Mutating a nanobody against a Streptomyces Imm33-like protein

The target was an Imm33-like domain-containing protein from Streptomyces. Its binding site spanned strands, loops and a little helix, mixing aromatic and aliphatic side chains with charged ones, including several aspartates. All structures and binding effects described here were computed, and none was measured.

Target sequence: MIDRQRKLCLRVKASYLSVGNVEKIGVSKGVLEDPQWPIHGVRVKPERGTCGWYIWTGKHDPDDPDFFAPVHAKHLFEVRPDICDYLGMSPGWRFLIAPNHEDIWFDQDALKSDH

Starting nanobody sequence: QVQLQESGGGLVQAGGSLRLSCAASGGNSRPEFMAWFRQAPGKAREFAAGIDLFYGSTDYEDSVKGRFTISRDNAKNTMYLQMNSLKPEDTAVYYCAALTFSLRGSIRDESKYKYWGKGTQVTVSS

Modelled complex:
């Protein structure tokens, strides 16, 4: 897993930042269920107890304060190993994935404090 | 950084139509949400219409619903606002705005939008 994360970071020229097993990731309800596509991810600057990742499937509803729920990274890695390779990318990086589709880019707005 | 260029404003008689365009260009940024805001003389700027560029879902302020249609052409990075049945109350400067993503808070909230065009004047005569 760590080797695959580093390899992906090298491919897209992203800095590597590990995700600890007990660090929290914000996920939408459908992320832990299969089949839920596409999967979106953005890594913002980490806060206490979080690694900065927010991951959702389908259309995002920013008006819903419960749209994201915290999960420990270990749980996400066990349930969704297909996402894990992307999670080594440093804050500012984003992805959009589906079967036969991969889009990865850097978004400076993810490094700003107001989301 | 995203740069936004509006076009299509002008003078039209009540009941008429205009089509506004907003072309997005520049940088590596990719807006997920784009919107039209408008500012009538002496009033605060207000949300008029918005679109999710990936899913195509739309949102309209009540006073324009049924008369305005927002759309996008992702290949051209361009958003459109078709304004039909125009009223004198629609007279305003119309601003294109873009937001690359939002984790929380309403997409109608102008403070969420990081990128703005210079505005295009729409004047509806009675």
């Amino acid at each position: 897993m760590i080797d695959r994360q580093r390899k992906l970071c090298l491919r897209v020229k992203a800095s590597y930042l590990s995700v600890g097993n007990v660090e929290k990731i914000g996920v939408s309800k459908g992320v832990l269920e299969d089949p839920q596509w596409p999967i979106h991810g953005v890594r913002v600057k980490p806060e206490r107890g979080t690694c900065g990742w927010y991951i959702w499937t389908g259309k995002h509803d920013p008006d819903d304060p419960d749209f994201f729920a915290p999960v420990h990274a270990k749980h996400l890695f066990e349930v969704r190993p297909d996402i894990c390779d992307y999670l080594g990318m440093s804050p500012g990086w984003r992805f959009l994935i589906a079967p036969n589709h991969e889009d990865i880019w850097f978004d400076q707005d993810a490094l700003k404090s107001d989301h | 950084q995203v740069q936004l260029q509006e076009s299509g404003g002008g003078l039209v008689q009540a009941g008429g139509s205009l089509r506004l365009s907003c072309a997005a260009s520049g940088g590596n940024s990719r807006p997920e949400f784009m919107a039209w805001f408008r500012q009538a003389p002496g009033k605060a700027r207000e949300f008029a219409a918005g679109i999710d560029l990936f899913y195509g879902s739309t949102d309209y302020e009540d006073s324009v619903k049924g008369r305005f249609t927002i759309s996008r052409d992702n290949a051209k990075n361009t958003m459109y606002l078709q304004m039909n049945s125009l009223k004198p109350e629609d007279t305003a400067v119309y601003y294109c705005a873009a937001l690359t993503f939002s984790l929380r808070g309403s997409i109608r909230d102008e403070s969420k939008y990081k990128y703005w065009g210079k505005g295009t004047q729409v004047t509806v005569s009675s």

Residues were numbered sequentially along each chain, not by an antibody scheme. In the starting model, the binder's CDR1 loop formed salt bridges through Arg30 and Glu32, while CDR2 laid Phe54 and Tyr55 against the target. CDR3 added a run of contacts from Thr100 to Ser106, and more near its end. Each mutant was made from the running best, initially this starting design, and compared with it.

The binder bearing S29V, S102T and K114R was predicted to engage the target more tightly than the starting design did. Thr102 kept the serine's backbone hydrogen bond to target His60, and added packing against target Pro62 and a hydrogen bond to the backbone of target His115. Arg114 exchanged a salt bridge to target Asp114 for packing against target Asp109 and Lys112, while position 29 made no lasting contact in either form. No single mutation could be credited, and all three were carried forward.

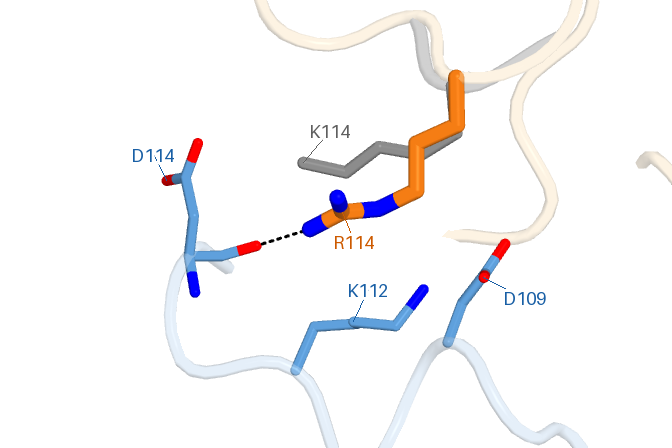
K114R is shown near target Asp109, Lys112 and Asp114, with the old side chain gray, the new one orange and target residues blue. These views use one predicted model apiece and draw its polar contacts as dashes; the discussion ignores those that don't recur across predictions.

After E32D, F33E and R104K, the modelled binder held on to the target more loosely than the running best did. Asp32 preserved the salt bridge to target Arg94, and Glu33 gained one to target Lys59. Lys104, however, lost the arginine's backbone hydrogen bond to target His115 and only grazed the surface. An added salt bridge was thus no guarantee of improvement, and the set was dropped.

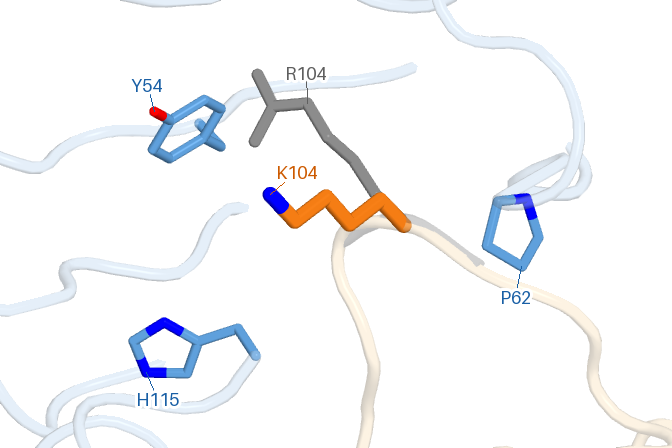
R104K is shown with target Tyr54, Pro62 and His115.

D52E with R104F seemed to leave predicted affinity intact. Binder Asp52 had only brushed target Lys59, and the glutamate found no steady partner. Phe104 kept the backbone bond to target His115 and rested against target Tyr54 and Phe68, while binder Phe33 reached target Pro62. Aromatic rings often pack well together, but the extra contacts brought no net gain, and the running best stood.

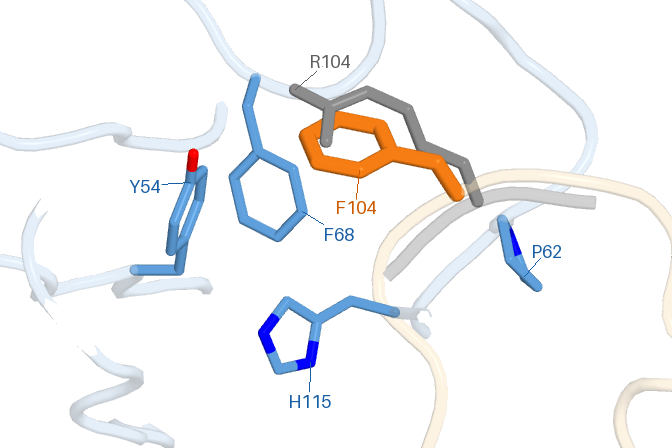
R104F is shown with target Tyr54, Pro62, Phe68 and His115.

The binder bearing R30K, F101Y and Y115F was computed to engage the target far less tightly than the running best did. Lys30 retained the arginine's contacts. Tyr101 brought a hydroxyl into the largely nonpolar patch around target Val42 and Val44 and lost touch with target Arg94 and His115. Phe115, lacking a hydroxyl, gave up its hydrogen bond and packing with target Asp109. Binder Tyr55 also lost its bonds to target His40 and Gly58, suggesting a disturbance that spread across the interface. None of the mutations was kept.

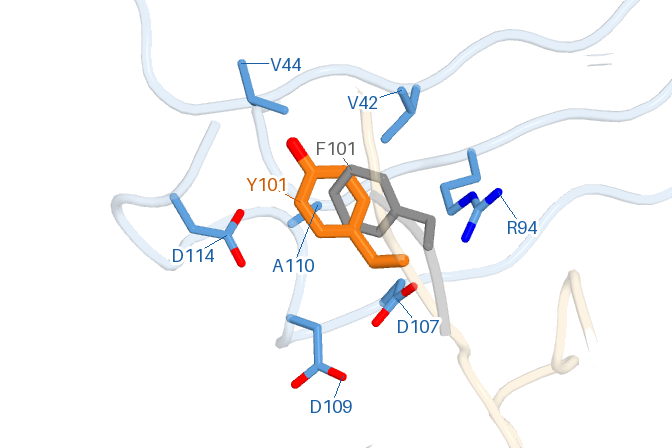
F101Y is shown among target residues including Val42, Val44, Arg94 and Asp109.

After R30P, the binder was predicted to hold the target more loosely than the running best did. Arg30 had paired with target Asp103 and lain against target Trp105, an arrangement suited to a long side chain with a positive tip. Proline did neither. Binder Val29 picked up contacts with target Trp105 and Asp107, apparently too little to compensate, so arginine stayed.

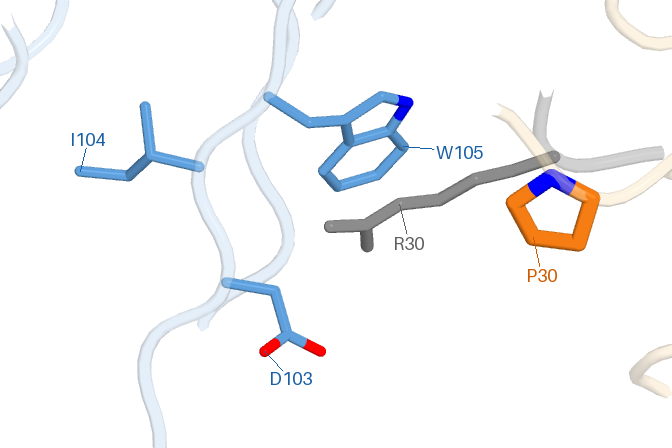
R30P is shown with target Asp103, Ile104 and Trp105.

S106Y seemed to diminish affinity in the model. The serine's backbone had hydrogen bonded to target Asp63, which the tyrosine scarcely reached. Neighboring binder Ile107 took over that bond and met target Pro62, while binder Thr100 lost its bond to target Asp107. The bulky ring may have rearranged CDR3, and it was not adopted.

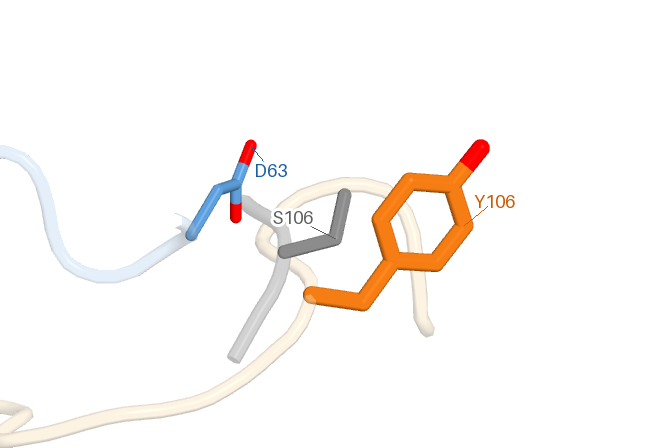
S106Y is shown with target Asp63.

The binder bearing Y55H was expected to engage the target about as tightly as the running best did. Tyr55 had hydrogen bonded to target His40 and the backbone of target Gly58, packing against both and against target Lys59. Histidine kept only the lysine contact, and binder Leu103 lost its backbone bond to target His60. New contacts from binder Glu32 to target His60 and from binder Phe33 to target Pro62 may have offset these losses. Tyrosine was retained.

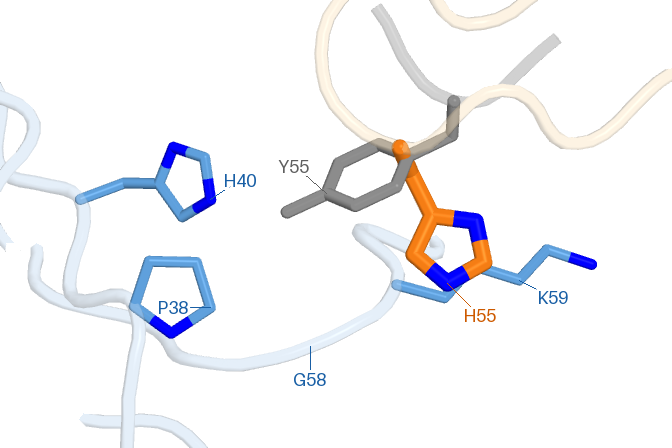
Y55H is shown with target Pro38, His40, Gly58 and Lys59.

After Y55E and S106T, the binder's computed hold on the target was looser than that of the running best. Thr106 preserved the backbone bond to target Asp63. Glu55, like histidine, touched only target Lys59, and formed no salt bridge despite its opposite charge. Amid other shifts, binder Glu32 lost its salt bridge to target Arg94 and binder Phe54 left target Leu96. These wider losses may have contributed, and the pair was discarded.

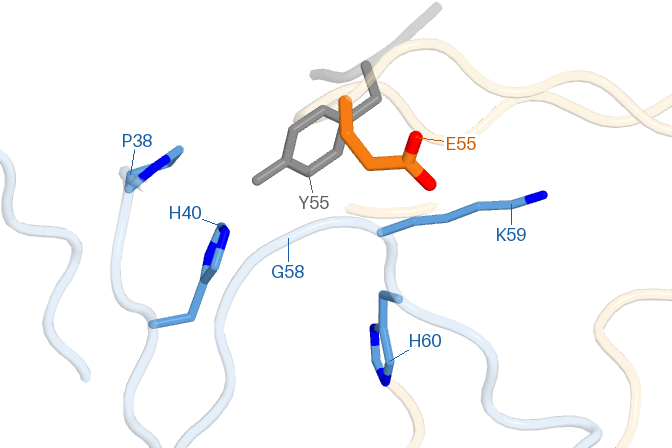
Y55E is shown with target Pro38, His40, Gly58, Lys59 and His60.

P31L with E32D seemed to enhance predicted affinity. The contacts did not explain why: position 31 had no stable partner before or after, and Asp32 bridged to target Arg94 just as glutamate had. Replacing a rigid proline or shortening the acidic side chain might have let CDR1 settle more comfortably. Both mutations joined the running best.

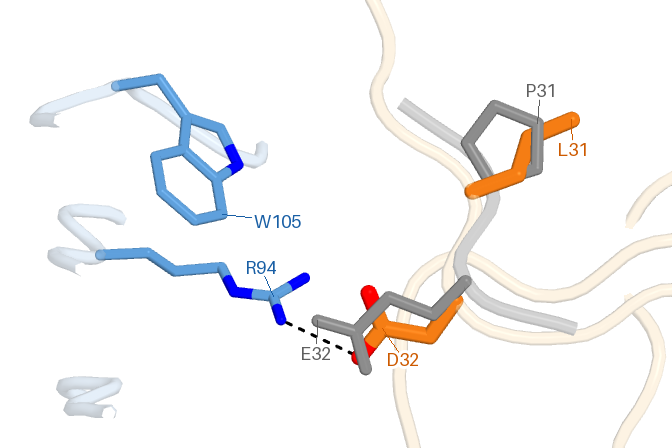
E32D and P31L are shown with target Arg94 and Trp105.

The binder bearing R30I and S106G was predicted to engage the target far less tightly than the running best did. It could not be placed reliably on the target, so its contacts were unknown. Isoleucine had no charge to offer target Asp103, and glycine may have made CDR3 more flexible, but their effects could not be separated. Neither was kept.

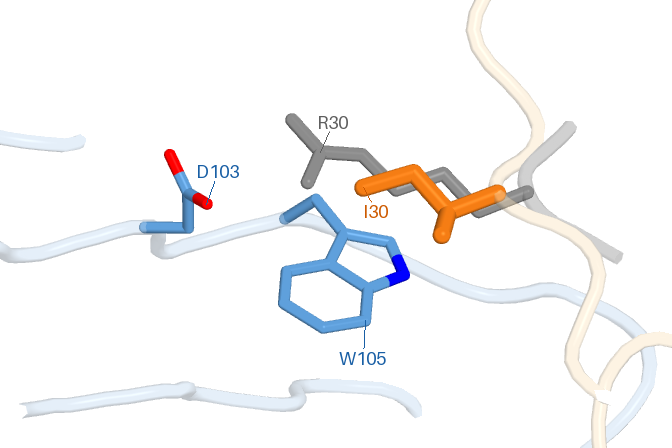
R30I is shown with target Asp103 and Trp105.

After Y55F, the modelled binder held on far more loosely than the running best did. The ring still lay against target Pro38, Gly58 and Lys59, but lost its hydrogen bond to the Gly58 backbone and all contact with target His40. This suggested an important role for the hydroxyl. Yet histidine had lost the same bonds at no evident cost in an earlier background, so polarity or compensation elsewhere may also have mattered. Tyr55 remained in the binder.

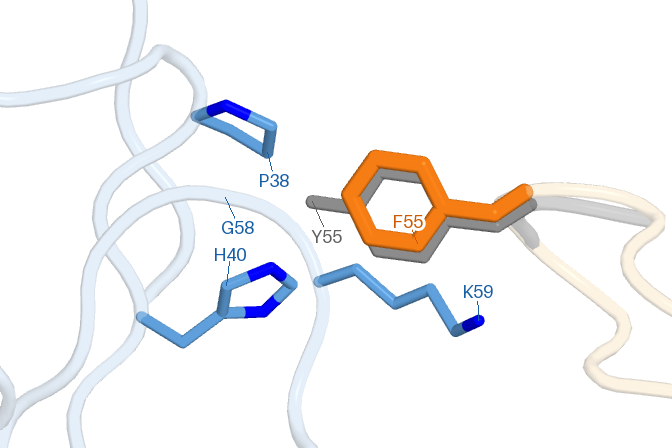
Y55F is shown with target Pro38, His40, Gly58 and Lys59.

Together, T100S, L103I and Y115I appeared to diminish computed affinity. Ser100 kept the threonine's hydrogen bonds but no longer packed against target Asp107. Ile103 matched leucine's contacts, including those with target Tyr54, Phe68 and His115. Ile115 lost the tyrosine's hydrogen bond and packing with target Asp109, from which binder Arg114 also withdrew. Thinner contact around these aspartates was a plausible cause, and the mutant was set aside.

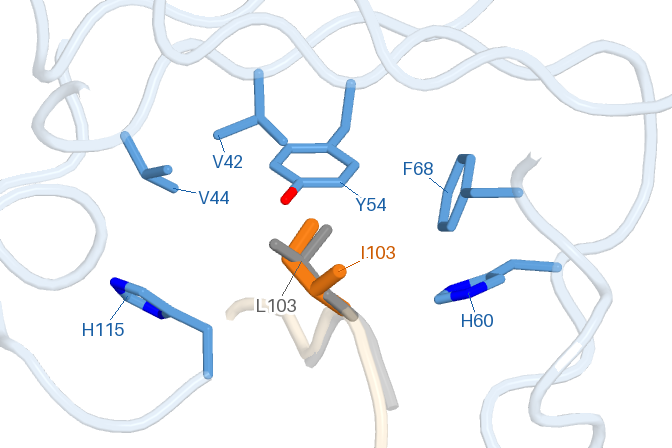
L103I is shown among target residues including Tyr54, His60, Phe68 and His115.

The binder bearing T100G and F101Y was expected to engage the target far less tightly than the running best did. Thr100 had hydrogen bonded to target Arg94, Asp107 and Asp109, whereas glycine managed only a backbone bond to the last of these. Tyr101 shifted away from target Val44, Asp109 and Ala110 toward target Trp56 and His60, and binder Tyr115 let go of target Asp109. The pair was rejected. Both mutants containing F101Y had fared badly, although neither tested it alone.

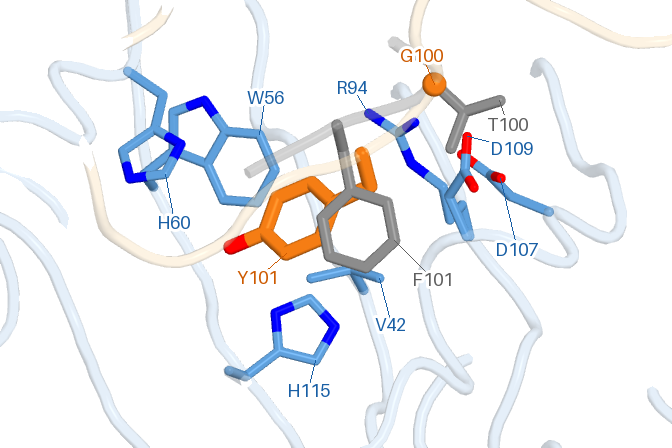
F101Y and T100G are shown among target residues including Trp56, His60, Arg94, Asp107 and Asp109.

After F33L, the binder was predicted to hold the target about as tightly as the running best did. Neither side chain made a persistent contact, consistent with a position that tolerated a smaller nonpolar residue. Elsewhere, binder Ser57 gained packing against target Lys59, and binder Phe101 lost it with target Asp109. The running best was unchanged.

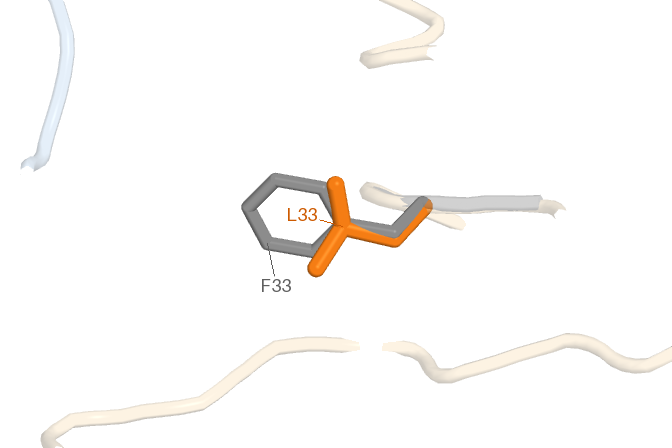
F33L is shown with no target residue near enough to be drawn.

L99K seemed to enhance affinity in the model. Neither leucine nor lysine touched the target steadily. Binder Phe101 moved from target Val44 and Asp107 toward target Trp56 and His60, binder Thr100 lost its backbone bond to target Arg94, and binder Asp32 came near the like charge of target Asp107. These shifts offered no clear explanation, though added positive charge may have suited an aspartate-rich site from a distance. L99K was carried forward.

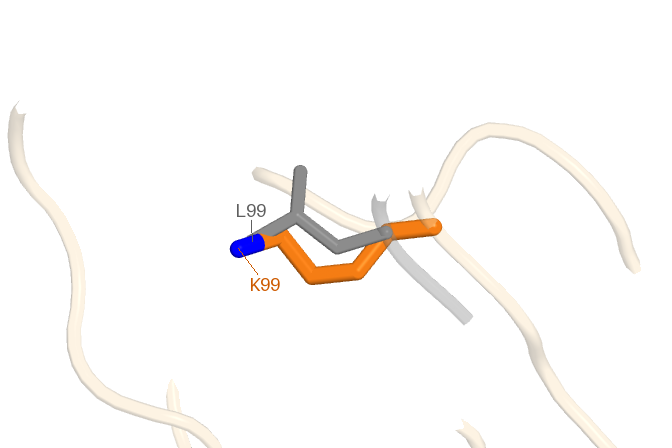
L99K is shown with no target residue near enough to be drawn.

The binder bearing R30M was computed to engage the target far less tightly than the running best did. No trustworthy bound arrangement emerged. Methionine was long enough in principle to pack against target Trp105, but could not replace the salt bridge to target Asp103. As a lone mutation, it suggested that the arginine's charged end mattered, and Arg30 was kept.

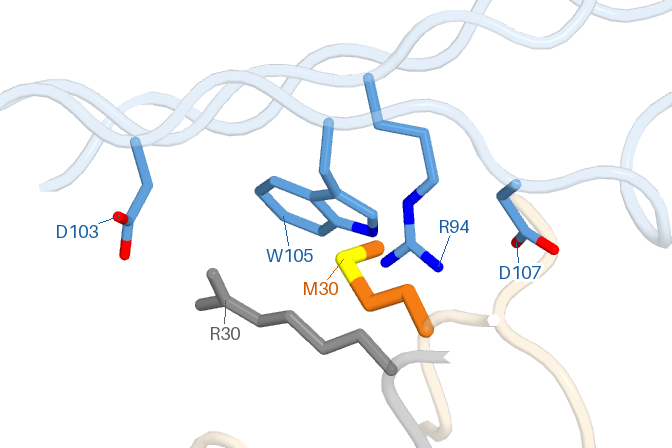
R30M is shown laid onto the earlier design's pose, with target Arg94, Asp103, Trp105 and Asp107.

The best design overall carried S29V, P31L, E32D, L99K, S102T and K114R. It was predicted to bind far better than the starting nanobody, and its interface was modelled with confidence.

Final sequence: QVQLQESGGGLVQAGGSLRLSCAASGGNVRLDFMAWFRQAPGKAREFAAGIDLFYGSTDYEDSVKGRFTISRDNAKNTMYLQMNSLKPEDTAVYYCAAKTFTLRGSIRDESKYRYWGKGTQVTVSS

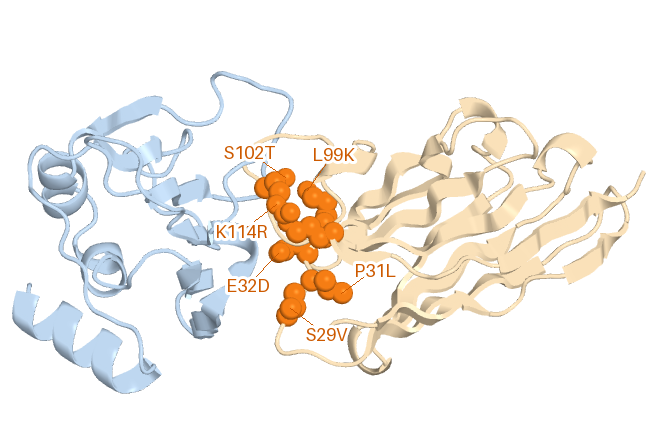
The whole final complex is shown with the target pale blue, the binder pale orange and the side chains that differ from the start as orange spheres.

In CDR1, the predictions favored a long, positive side chain, arginine, at position 30 to meet target Asp103 and Trp105, and an acid at position 32 facing target Arg94. In CDR2 they favored tyrosine at position 55 for packing and hydrogen bonding around target His40 and Gly58, with histidine tolerated. Binder Phe54 covered target Pro38 and Leu96 but was never varied.

In CDR3, the favored binder placed the small, hydroxyl-bearing Thr100 by target Asp107 and Asp109, the nonpolar ring of Phe101 against target Val42, Trp56 and His60, and aliphatic Leu103 against target Tyr54 and Phe68. Binder Arg114 ended in salt bridges with target Asp109 and Asp114, and binder Tyr115 supplied a hydrogen bond to target Asp109.

The predictions argued against uncharged residues at binder position 30, phenylalanine at 55 and tyrosine at 106. Less certainly, since these came in combinations, they disfavored glutamate at 55, tyrosine at 101, a smaller residue at 100 and loss of the hydroxyl at 115. The predicted gains came from preserving the main contact residues while making conservative swaps at the interface and changing neighbors, such as binder positions 31 and 99, that had no steady contact of their own.